User: A tyrosine on a target helix, with a glutamate about one turn away, stands out at this site. What are the molecules?

Model: The target is the transcription elongation factor GreA from the Patescibacteria group, and the binder is an antibody Fv. All structures and binding outcomes here are computed rather than measured.

User: These are the sequences, numbered sequentially along each chain.

Target: MQVPIRKGGKYTNTPKDPYITQERYNALEAEIVSIKKRRPAVIEETQAHAAMGDFSENVEYQLAKRKLRGMNGAIERIEKELKNAIIIPKDAKTDQVRIGHTVDILFNGKEKTFTILGANEADPAKRIISHLSPIGESLLGKKVGETFDAQINDKIIPCEIVHINSYIKK

Starting design: VH: EVQLVESGAEVVKPGASVKMSCKASGYTFSSSVMHWIKQTPGQGLEWIGAIKPLLDDISYTQKFKVKATLTSDKSSSTAYMQLSSLTSEDSAVYFCARSYRTKKSPMDYWGQGTSVTVSS VL: DIVMTQSPASLTVSLGQRATISCRASKSVIKGIASLLHWYQQRPGQPPKLLIYLASYLYSGVPARFNGSGSGTDFTLNIHPVEEEDAATYYCQHTYEDPLTFGSGTKLEIK

This is the structural model for those sequences.
Amino acid sequence: MQVPIRKGGKYTNTPKDPYITQERYNALEAEIVSIKKRRPAVIEETQAHAAMGDFSENVEYQLAKRKLRGMNGAIERIEKELKNAIIIPKDAKTDQVRIGHTVDILFNGKEKTFTILGANEADPAKRIISHLSPIGESLLGKKVGETFDAQINDKIIPCEIVHINSYIKK
Amino acid sequence: EVQLVESGAEVVKPGASVKMSCKASGYTFSSSVMHWIKQTPGQGLEWIGAIKPLLDDISYTQKFKVKATLTSDKSSSTAYMQLSSLTSEDSAVYFCARSYRTKKSPMDYWGQGTSVTVSS
Amino acid sequence: DIVMTQSPASLTVSLGQRATISCRASKSVIKGIASLLHWYQQRPGQPPKLLIYLASYLYSGVPARFNGSGSGTDFTLNIHPVEEEDAATYYCQHTYEDPLTFGSGTKLEIK
């Protein structure tokens, strides 16, 4: 079974993932501060167009309103994400695999390295996997030297934990 | 080095107000959360509330909503708590404590505490 | 409000032995896969210090003899081996929702 790709909007059967790196939290915070700083000028623009009272200005008023609505929506979405966020520790103990770790494994006899983060920051091309993905869930709680079988499609692939390292992003 | 330095001890009369401060250094003050915690001898720790200066986001335990007022001054990196209409039940040590970015983070740095004594 | 119940209220432990402190939340404090529960140490005349966060993560600079475990509603702080500087009061605390609340504390004495 494939893990659903996270989408914006109202997908009630896909729980929102609260886990977020310090870097992403900081980026979201900078974005909302920037939007809030720009919003007063857009409000003034919207009011100026509304006050002109001419059919020919309806397009400009509607564009300004749409921009303001977009800003308000972004603020609301970001505030909700920041309120629910759990920041992934950078220096968690490496006695077992935890979210935020980089893990070296033997995957079908070959060394592979995975970093386990939240779903919103997964990037399979960089071997950054979600803690909610099948392989991410299989890795969580495992100790160095522990073996397990990963199921990829219909195949069972033998795996072994080789090293557990702290997440380090420089 | 993160450091929180609180204002000095206060001895005040019932009915008065007191405003204490918590000066922060060693981190970006506005981007983290400042908490205030009351400790009464023998009663442990009570969370009063928190402020995140960057977002002007302030929250209180209901019991303290009327009693306490949290403010901050970003230019001096200082958080303030004012306690009003003081009674003997307000005699306690008051700590400021920081959590990184969000209230869900633990309180990893604490001030030395401000002792408030309300004497009749 | 989430009530944090600690037990025992006090305990006396010999040097080198194990101290075990329990904390129970009146409501689960899990968000995602992590419990939003933290442990603090307070020595007499000092402010509290963070020991363990998210139930089991050891804070930087805290000795490895401190160990946190548990999930959901039931949590344990273990100290092994106990050393003289561990004489203090220990508090659990959640950050799951407002108001943030602390346990009533556990006083550890060393004999």

Heavy-chain Arg101 lies against target Tyr25 and Ile87, hydrogen-bonds to Tyr25 and Asn26, and forms a salt bridge with Glu29. Light-chain Ser56 hydrogen-bonds to target Arg98. Do tryptophan in place of Arg101 and glutamine in place of Ser56 make a better binder?

Model: No, a far worse one is predicted, with no reliable bound arrangement. Tryptophan cannot form the salt bridge, but either replacement could be responsible.

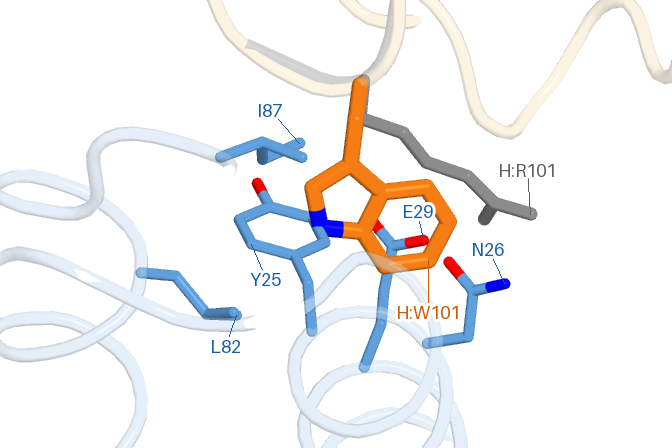
Tryptophan in place of heavy-chain Arg101, overlaid on the earlier pose near target Tyr25, Asn26 and Glu29, with old side chains gray, new ones orange and target residues blue. Dashes in these pictures mark polar contacts in a single prediction; the text counts only contacts that most of the models share.

User: Heavy-chain Ser31 grazes target Glu29, and light-chain Ile33 rests on target Tyr19 and His131. Is isoleucine in place of Ser31, with valine for Ile33 and arginine for light-chain Ser56, deleterious to binding?

Model: Yes, strongly so in the prediction, which yields no trustworthy complex. Arginine may be repelled by target Arg98, and valine offers less nonpolar surface.

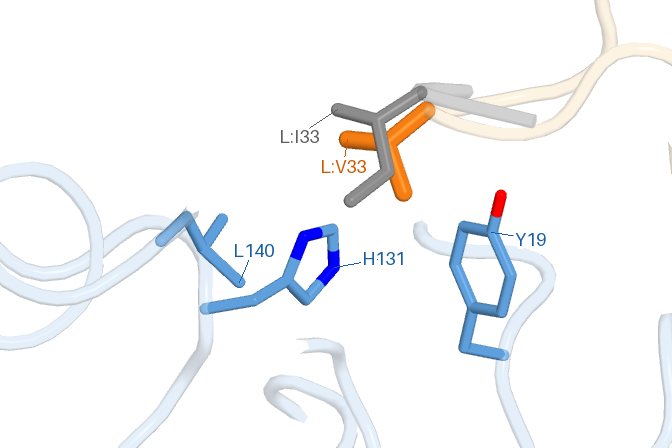
Valine in place of light-chain Ile33, overlaid near target Tyr19, His131 and Leu140.

User: Heavy-chain Thr102 contacts target Ile87, while light-chain Gly32 just brushes target Pro18 and Tyr19. Comment on whether tryptophan in place of Thr102, with isoleucine for Gly32, favours binding.

Model: The pair is predicted to disfavour it greatly, leaving the binder's placement uncertain. Tryptophan may be too bulky beside Ile87, though it is not tested alone.

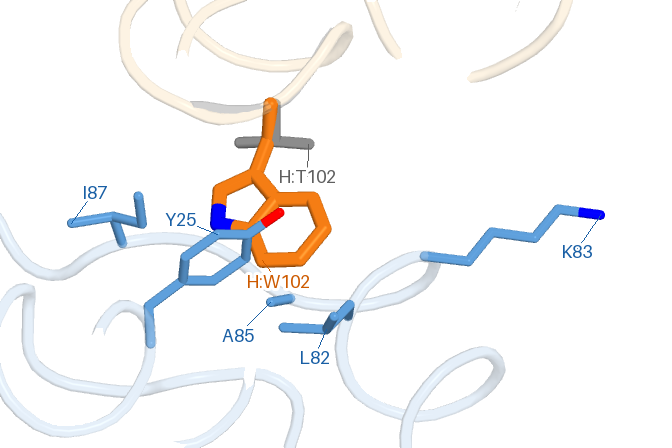
Tryptophan in place of heavy-chain Thr102, overlaid near target Tyr25, Leu82 and Ile87.

User: Heavy-chain Ser105 has no lasting target contact. Does valine there, with lysine in place of heavy-chain Ser31 and phenylalanine in place of heavy-chain Arg101, improve the binder?

Model: No, the predicted result is much worse, without a dependable pose. Phenylalanine cannot make arginine's side-chain hydrogen bonds, which may contribute.

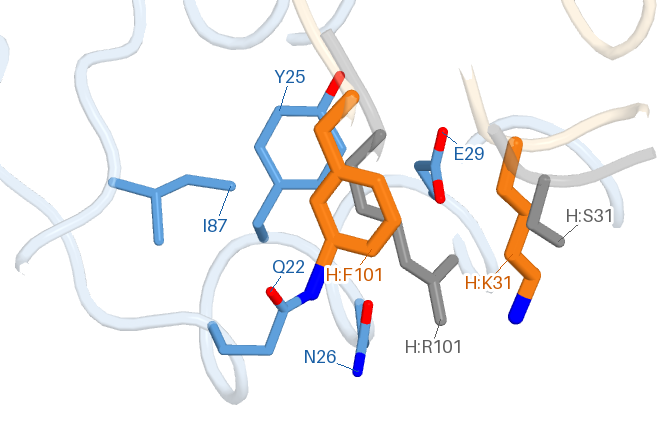
Phenylalanine at heavy-chain 101 and lysine at 31, with target Tyr25, Asn26 and Glu29.

User: Light-chain Tyr57 covers target Pro89, Ala92 and Arg98. Is arginine in its place deleterious, together with histidine for light-chain Gly32 and valine for light-chain Ile33?

Model: Yes, modelled binding is far worse, and no clear complex emerges. Trading a ring for a positive charge beside target Arg98 is one plausible cause.

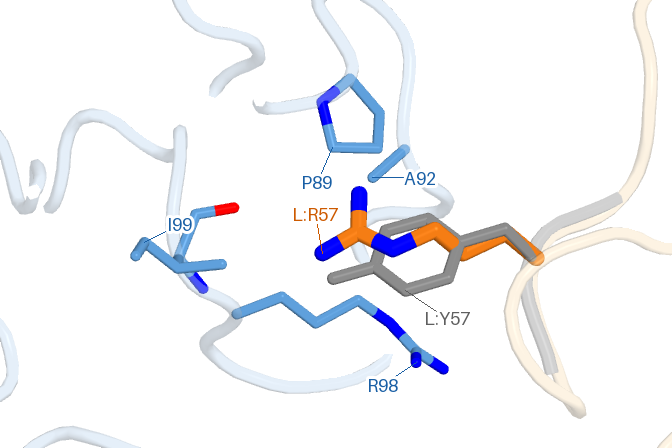
Arginine in place of light-chain Tyr57, overlaid near target Pro89, Ala92 and Arg98.

User: Heavy-chain Tyr100 leans on target Gln22 and Ile87. Comment on phenylalanine in its place, with arginine for heavy-chain Ser105 and phenylalanine for light-chain Ile33.

Model: Together they are expected to disfavour binding heavily, and the docking is unreliable. A rigid ring may fit poorly where Ile33 meets target Tyr19 and His131, but the effects cannot be separated.

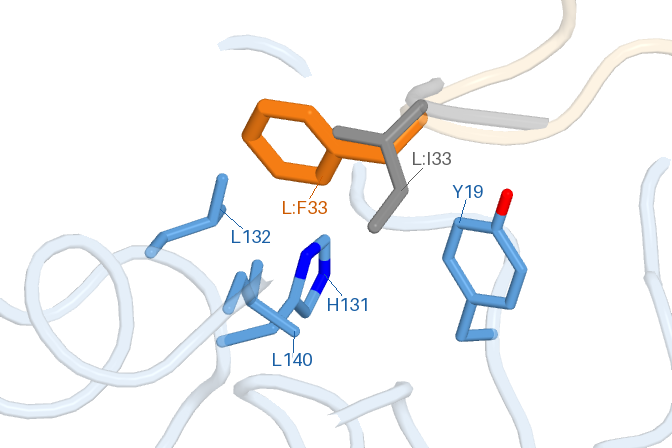
Phenylalanine in place of light-chain Ile33, overlaid near target Tyr19, His131 and Leu140.

User: Light-chain Leu54 only skims target Pro89. Does phenylalanine there, with glutamine in place of heavy-chain Arg101 and histidine in place of heavy-chain Thr102, make a better binder?

Model: No, a much poorer one is predicted, with no settled binding mode. Changing both heavy-chain neighbours may disturb their fit against target Tyr25 and Ile87.

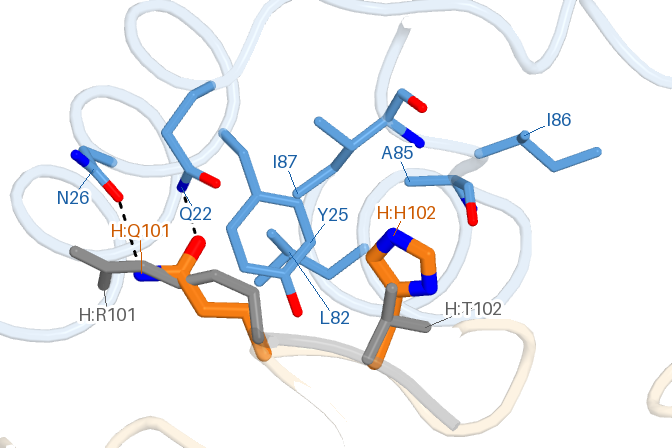
Glutamine at heavy-chain 101 and histidine at 102, with target Tyr25, Asn26 and Ile87.

User: Light-chain Ala34 touches target Tyr19 and shares a backbone hydrogen bond with it, while light-chain Ser60 makes no stable contact. Are leucine in place of Ala34, lysine for Ser60 and arginine for heavy-chain Tyr100 deleterious?

Model: Yes, severely, according to the prediction. Losing the ring at heavy-chain 100 might matter, but without a credible pose there are no contacts to explain the result.

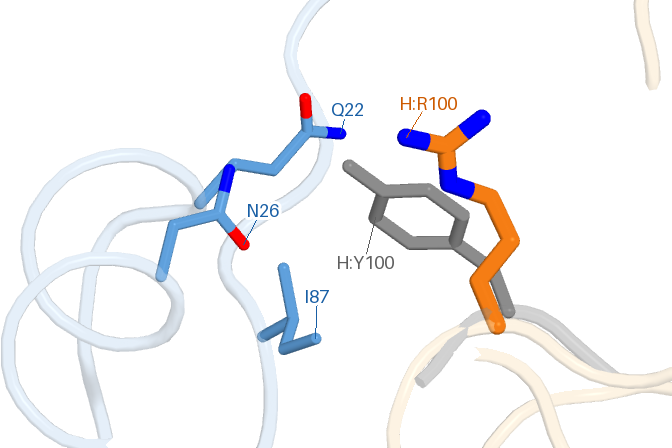
Arginine in place of heavy-chain Tyr100, overlaid near target Gln22, Asn26 and Ile87.

User: Comment on valine in place of heavy-chain Arg101, methionine for heavy-chain Thr102 and isoleucine for light-chain Tyr57, at the contacts with target Tyr25, Ile87 and Pro89.

Model: They strongly disfavour predicted binding, and the complex is poorly defined. Valine lacks arginine's reach and polar groups, and isoleucine lacks tyrosine's flat face, so two patches may suffer at once.

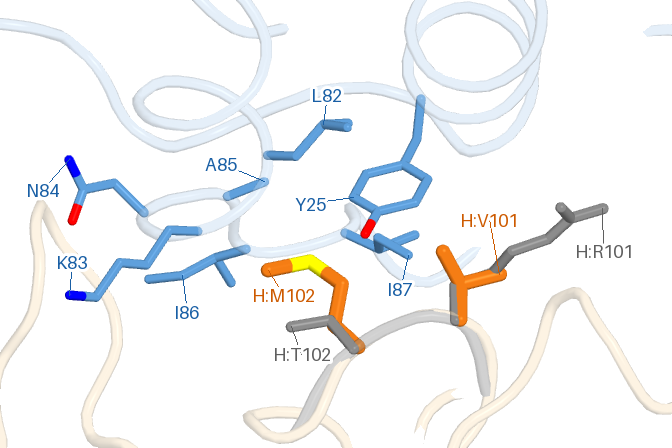
Valine at heavy-chain 101 and methionine at 102, overlaid near target Tyr25, Leu82 and Ile87.

User: Does tyrosine in place of light-chain Ile33, beside target Tyr19, with arginine for light-chain Ser56, beside target Arg98, give a better binder?

Model: No, a far worse one is expected, with no convincing pose. Crowding and charge repulsion are both possible. The starting design remains the best design so far.

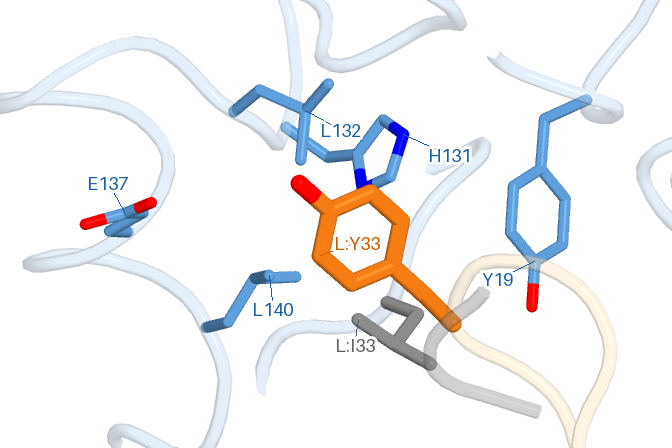
Tyrosine in place of light-chain Ile33, overlaid near target Tyr19, His131 and Leu140.

User: Is arginine in place of heavy-chain Ser31, which scarcely reaches target Glu29, deleterious on its own?

Model: No, it is predicted to be advantageous, and this becomes the best design so far. Arg31 lies against target Asn26 and forms a salt bridge with Glu29, while heavy-chain Arg101 loses its own bridge to that glutamate. Since the bridge changes hands, the gain may owe something to the added contact with Asn26.

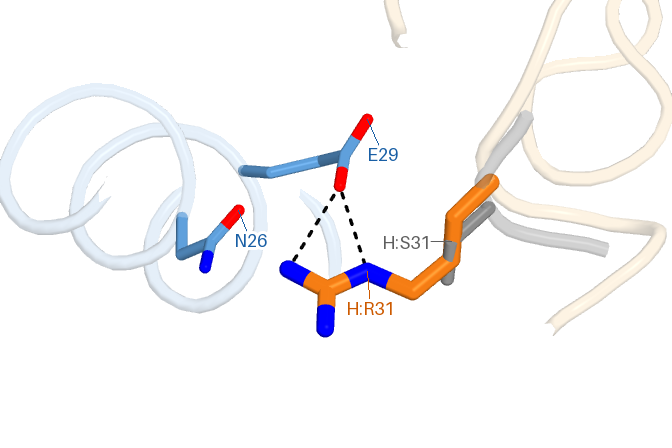
Arginine in place of heavy-chain Ser31, with target Asn26 and Glu29.

User: With Arg31 carried forward, heavy-chain Arg101 still meets target Tyr25, Asn26 and Ile87. Light-chain Tyr53, in the framework, sits against target Pro89. Comment on tyrosine in place of Arg101 with tryptophan in place of Tyr53.

Model: The combination is predicted to disfavour binding sharply and has no reliable pose, so it is dropped. The larger framework ring may not fit beside Pro89, but neither replacement is isolated.

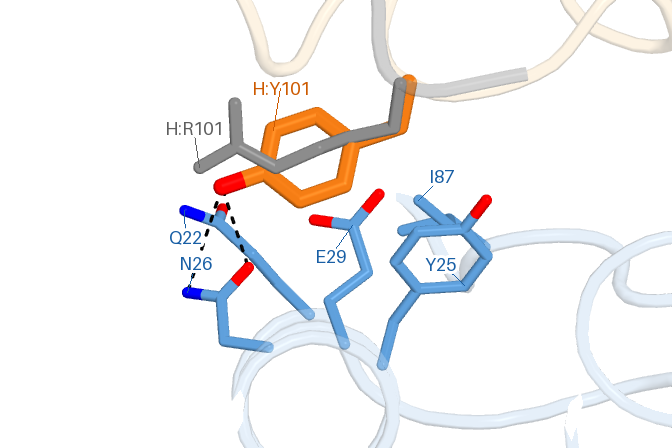
Tyrosine in place of heavy-chain Arg101, with target Gln22, Tyr25, Asn26 and Ile87.

User: Light-chain Gly32 barely reaches target Pro18, and light-chain Ala34 adjoins target Tyr19. Do isoleucine in place of Gly32, leucine for Ala34 and tyrosine for heavy-chain Arg101 make a better binder?

Model: Yes, a far better one is predicted, and all three join the best design so far. Heavy-chain Tyr101 keeps the hydrogen bonds to target Tyr25 and Asn26 and lies against both, as well as Ile87. Light-chain Ile32 now rests on target Pro18 and His131, and Leu34 preserves the contacts with Tyr19. Light-chain Ile33 also reaches target Ile99, although heavy-chain Tyr100 loses target Ile87.

Added nonpolar contact probably helps, but no one replacement can take the credit. Each appears earlier in a much poorer design, so its partners evidently matter.

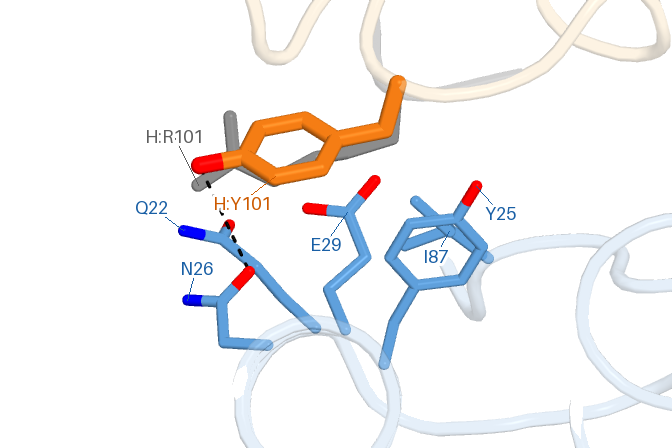
Tyrosine in place of heavy-chain Arg101, beside target Tyr25, Asn26, Glu29 and Ile87.

User: Light-chain Lys31 has a backbone hydrogen bond with target Tyr19 and touches Ile86. Light-chain Ile32 meets target Pro18 and His131, and its neighbour Ile33 nestles among target Tyr19, Ile99, His131 and Leu140. Are tyrosine in place of Lys31, tryptophan for Ile32 and leucine for Ile33 deleterious?

Model: Yes, predicted binding falls steeply, with no dependable complex. Two large rings and a differently branched side chain may spoil this loop's close fit.

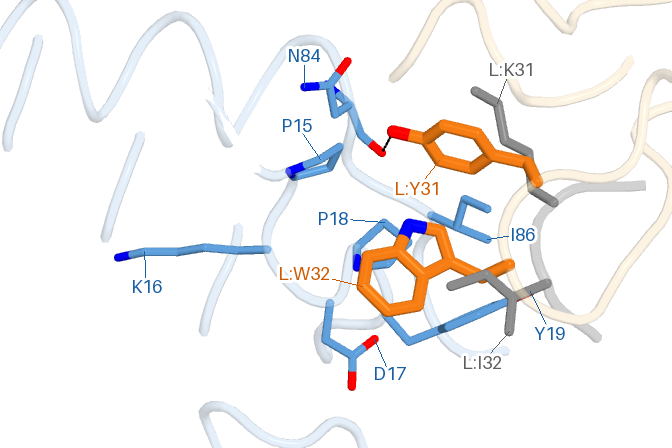
Tryptophan at light-chain 32 and tyrosine at 31, with target Pro18, Tyr19 and Ile86.

User: Heavy-chain Lys52 hydrogen-bonds to target Tyr25 and pairs with Glu29. Light-chain Leu34 contacts target Tyr19, and light-chain Tyr53 touches target Pro89 and hydrogen-bonds to Asp91. Comment on glutamate in place of Lys52, serine for Leu34 and histidine for Tyr53.

Model: They are computed to disfavour binding greatly, leaving the pose unresolved. Glutamate would face Glu29 with a like charge, a likely penalty, though the two smaller side chains may also cost contact.

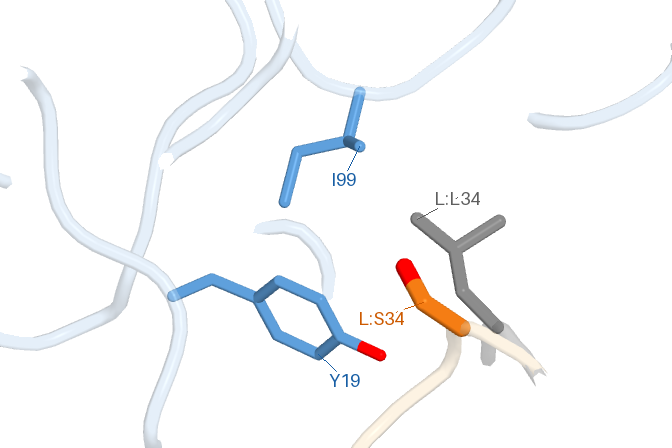
Serine in place of light-chain Leu34, overlaid near target Tyr19 and Ile99.

User: Heavy-chain Arg31 now hydrogen-bonds to target Asn26, lies against it and bridges to Glu29. Does restoring serine in its place make a better binder?

Model: No, it is predicted to be about the same, and Arg31 stays. Serine gives up those interactions and only grazes Glu29. Arginine's earlier benefit seems to depend on context, perhaps because heavy-chain Tyr101 now also covers Asn26.

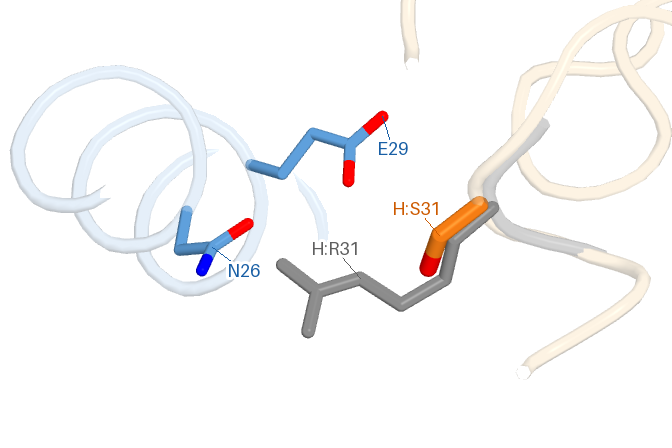
Serine in place of heavy-chain Arg31, with target Asn26 and Glu29.

User: Neither heavy-chain Pro53 nor heavy-chain Asp57 has a persistent target contact. Is isoleucine in place of Pro53, with tyrosine in place of Asp57, deleterious?

Model: No, the pair is predicted to be advantageous, and both are kept. Heavy-chain Tyr57 hydrogen-bonds to target Lys36 and Glu79 and rests against Glu79, while Ile53 still makes no lasting contact. Heavy-chain Leu55 gains target Ile32, heavy-chain Tyr101 takes over target Gln22 from Tyr100, and heavy-chain Lys104 loses target Ile86.

Tyrosine's hydroxyl can both donate and accept hydrogen bonds, which suits a lysine and glutamate pair. Removing proline may also reshape the loop, so the gain cannot be assigned to either alone.

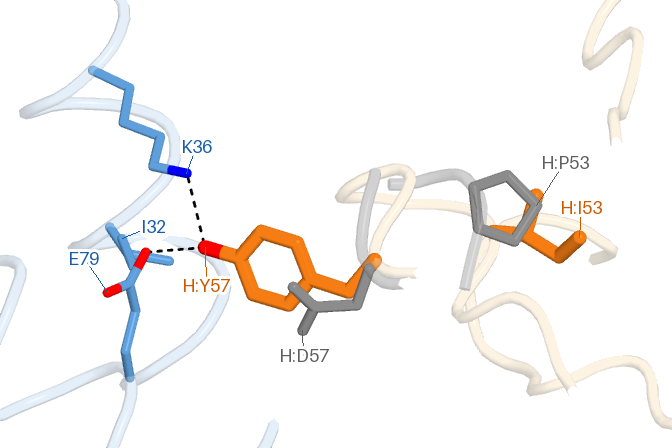
Tyrosine at heavy-chain 57 and isoleucine at 53, with target Ile32, Lys36 and Glu79.

User: Which design is best overall?

Model: This last one, with heavy-chain Arg31, Ile53, Tyr57 and Tyr101 and light-chain Ile32 and Leu34. It is predicted to bind far better than the start, with a confidently modelled interface.

Final design: VH: EVQLVESGAEVVKPGASVKMSCKASGYTFSRSVMHWIKQTPGQGLEWIGAIKILLDYISYTQKFKVKATLTSDKSSSTAYMQLSSLTSEDSAVYFCARSYYTKKSPMDYWGQGTSVTVSS VL: DIVMTQSPASLTVSLGQRATISCRASKSVIKIILSLLHWYQQRPGQPPKLLIYLASYLYSGVPARFNGSGSGTDFTLNIHPVEEEDAATYYCQHTYEDPLTFGSGTKLEIK

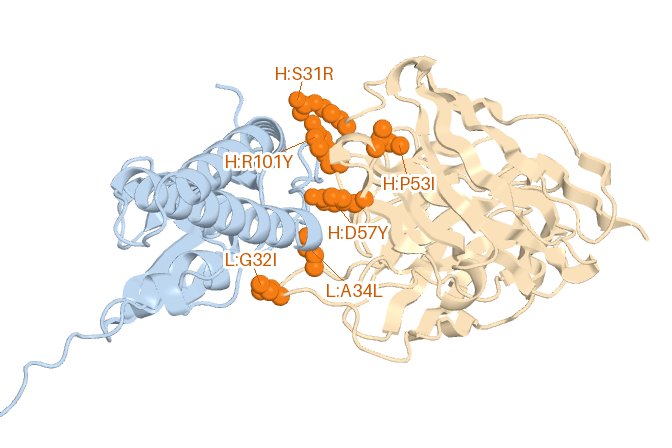
The final complex, with the target pale blue, the binder pale orange and side chains that differ from the start as orange spheres.

User: What does this target want from a binder?

Model: Along the target's helices, the predictions favour side chains that combine surface contact with hydrogen bonding. Heavy-chain Tyr101 serves target Gln22, Tyr25 and Asn26, heavy-chain Tyr57 serves target Lys36 and Glu79, and a positive charge at heavy-chain 52 complements target Glu29. Heavy-chain Leu54 and Leu55 cover target Val33 and Ile32. Arginine at heavy-chain 31 appears optional once the light-chain Ile32 and Leu34 and heavy-chain Tyr101 are present.

On the target's loops, they favour branched nonpolar side chains at light-chain 32 to 34, around target Pro18, Tyr19, Ile99, His131 and Leu140, with the backbone hydrogen bonds to Tyr19 preserved. Light-chain Tyr53 and Tyr57 supply rings against target Pro89, and the small heavy-chain Thr102 sits beside target Ile87.

They argue against a negative charge facing Glu29, positive charges beside Arg98, bulk at heavy-chain 102 and replacing light-chain Ile33. Those warnings are tentative, because each comes from designs with several replacements at once.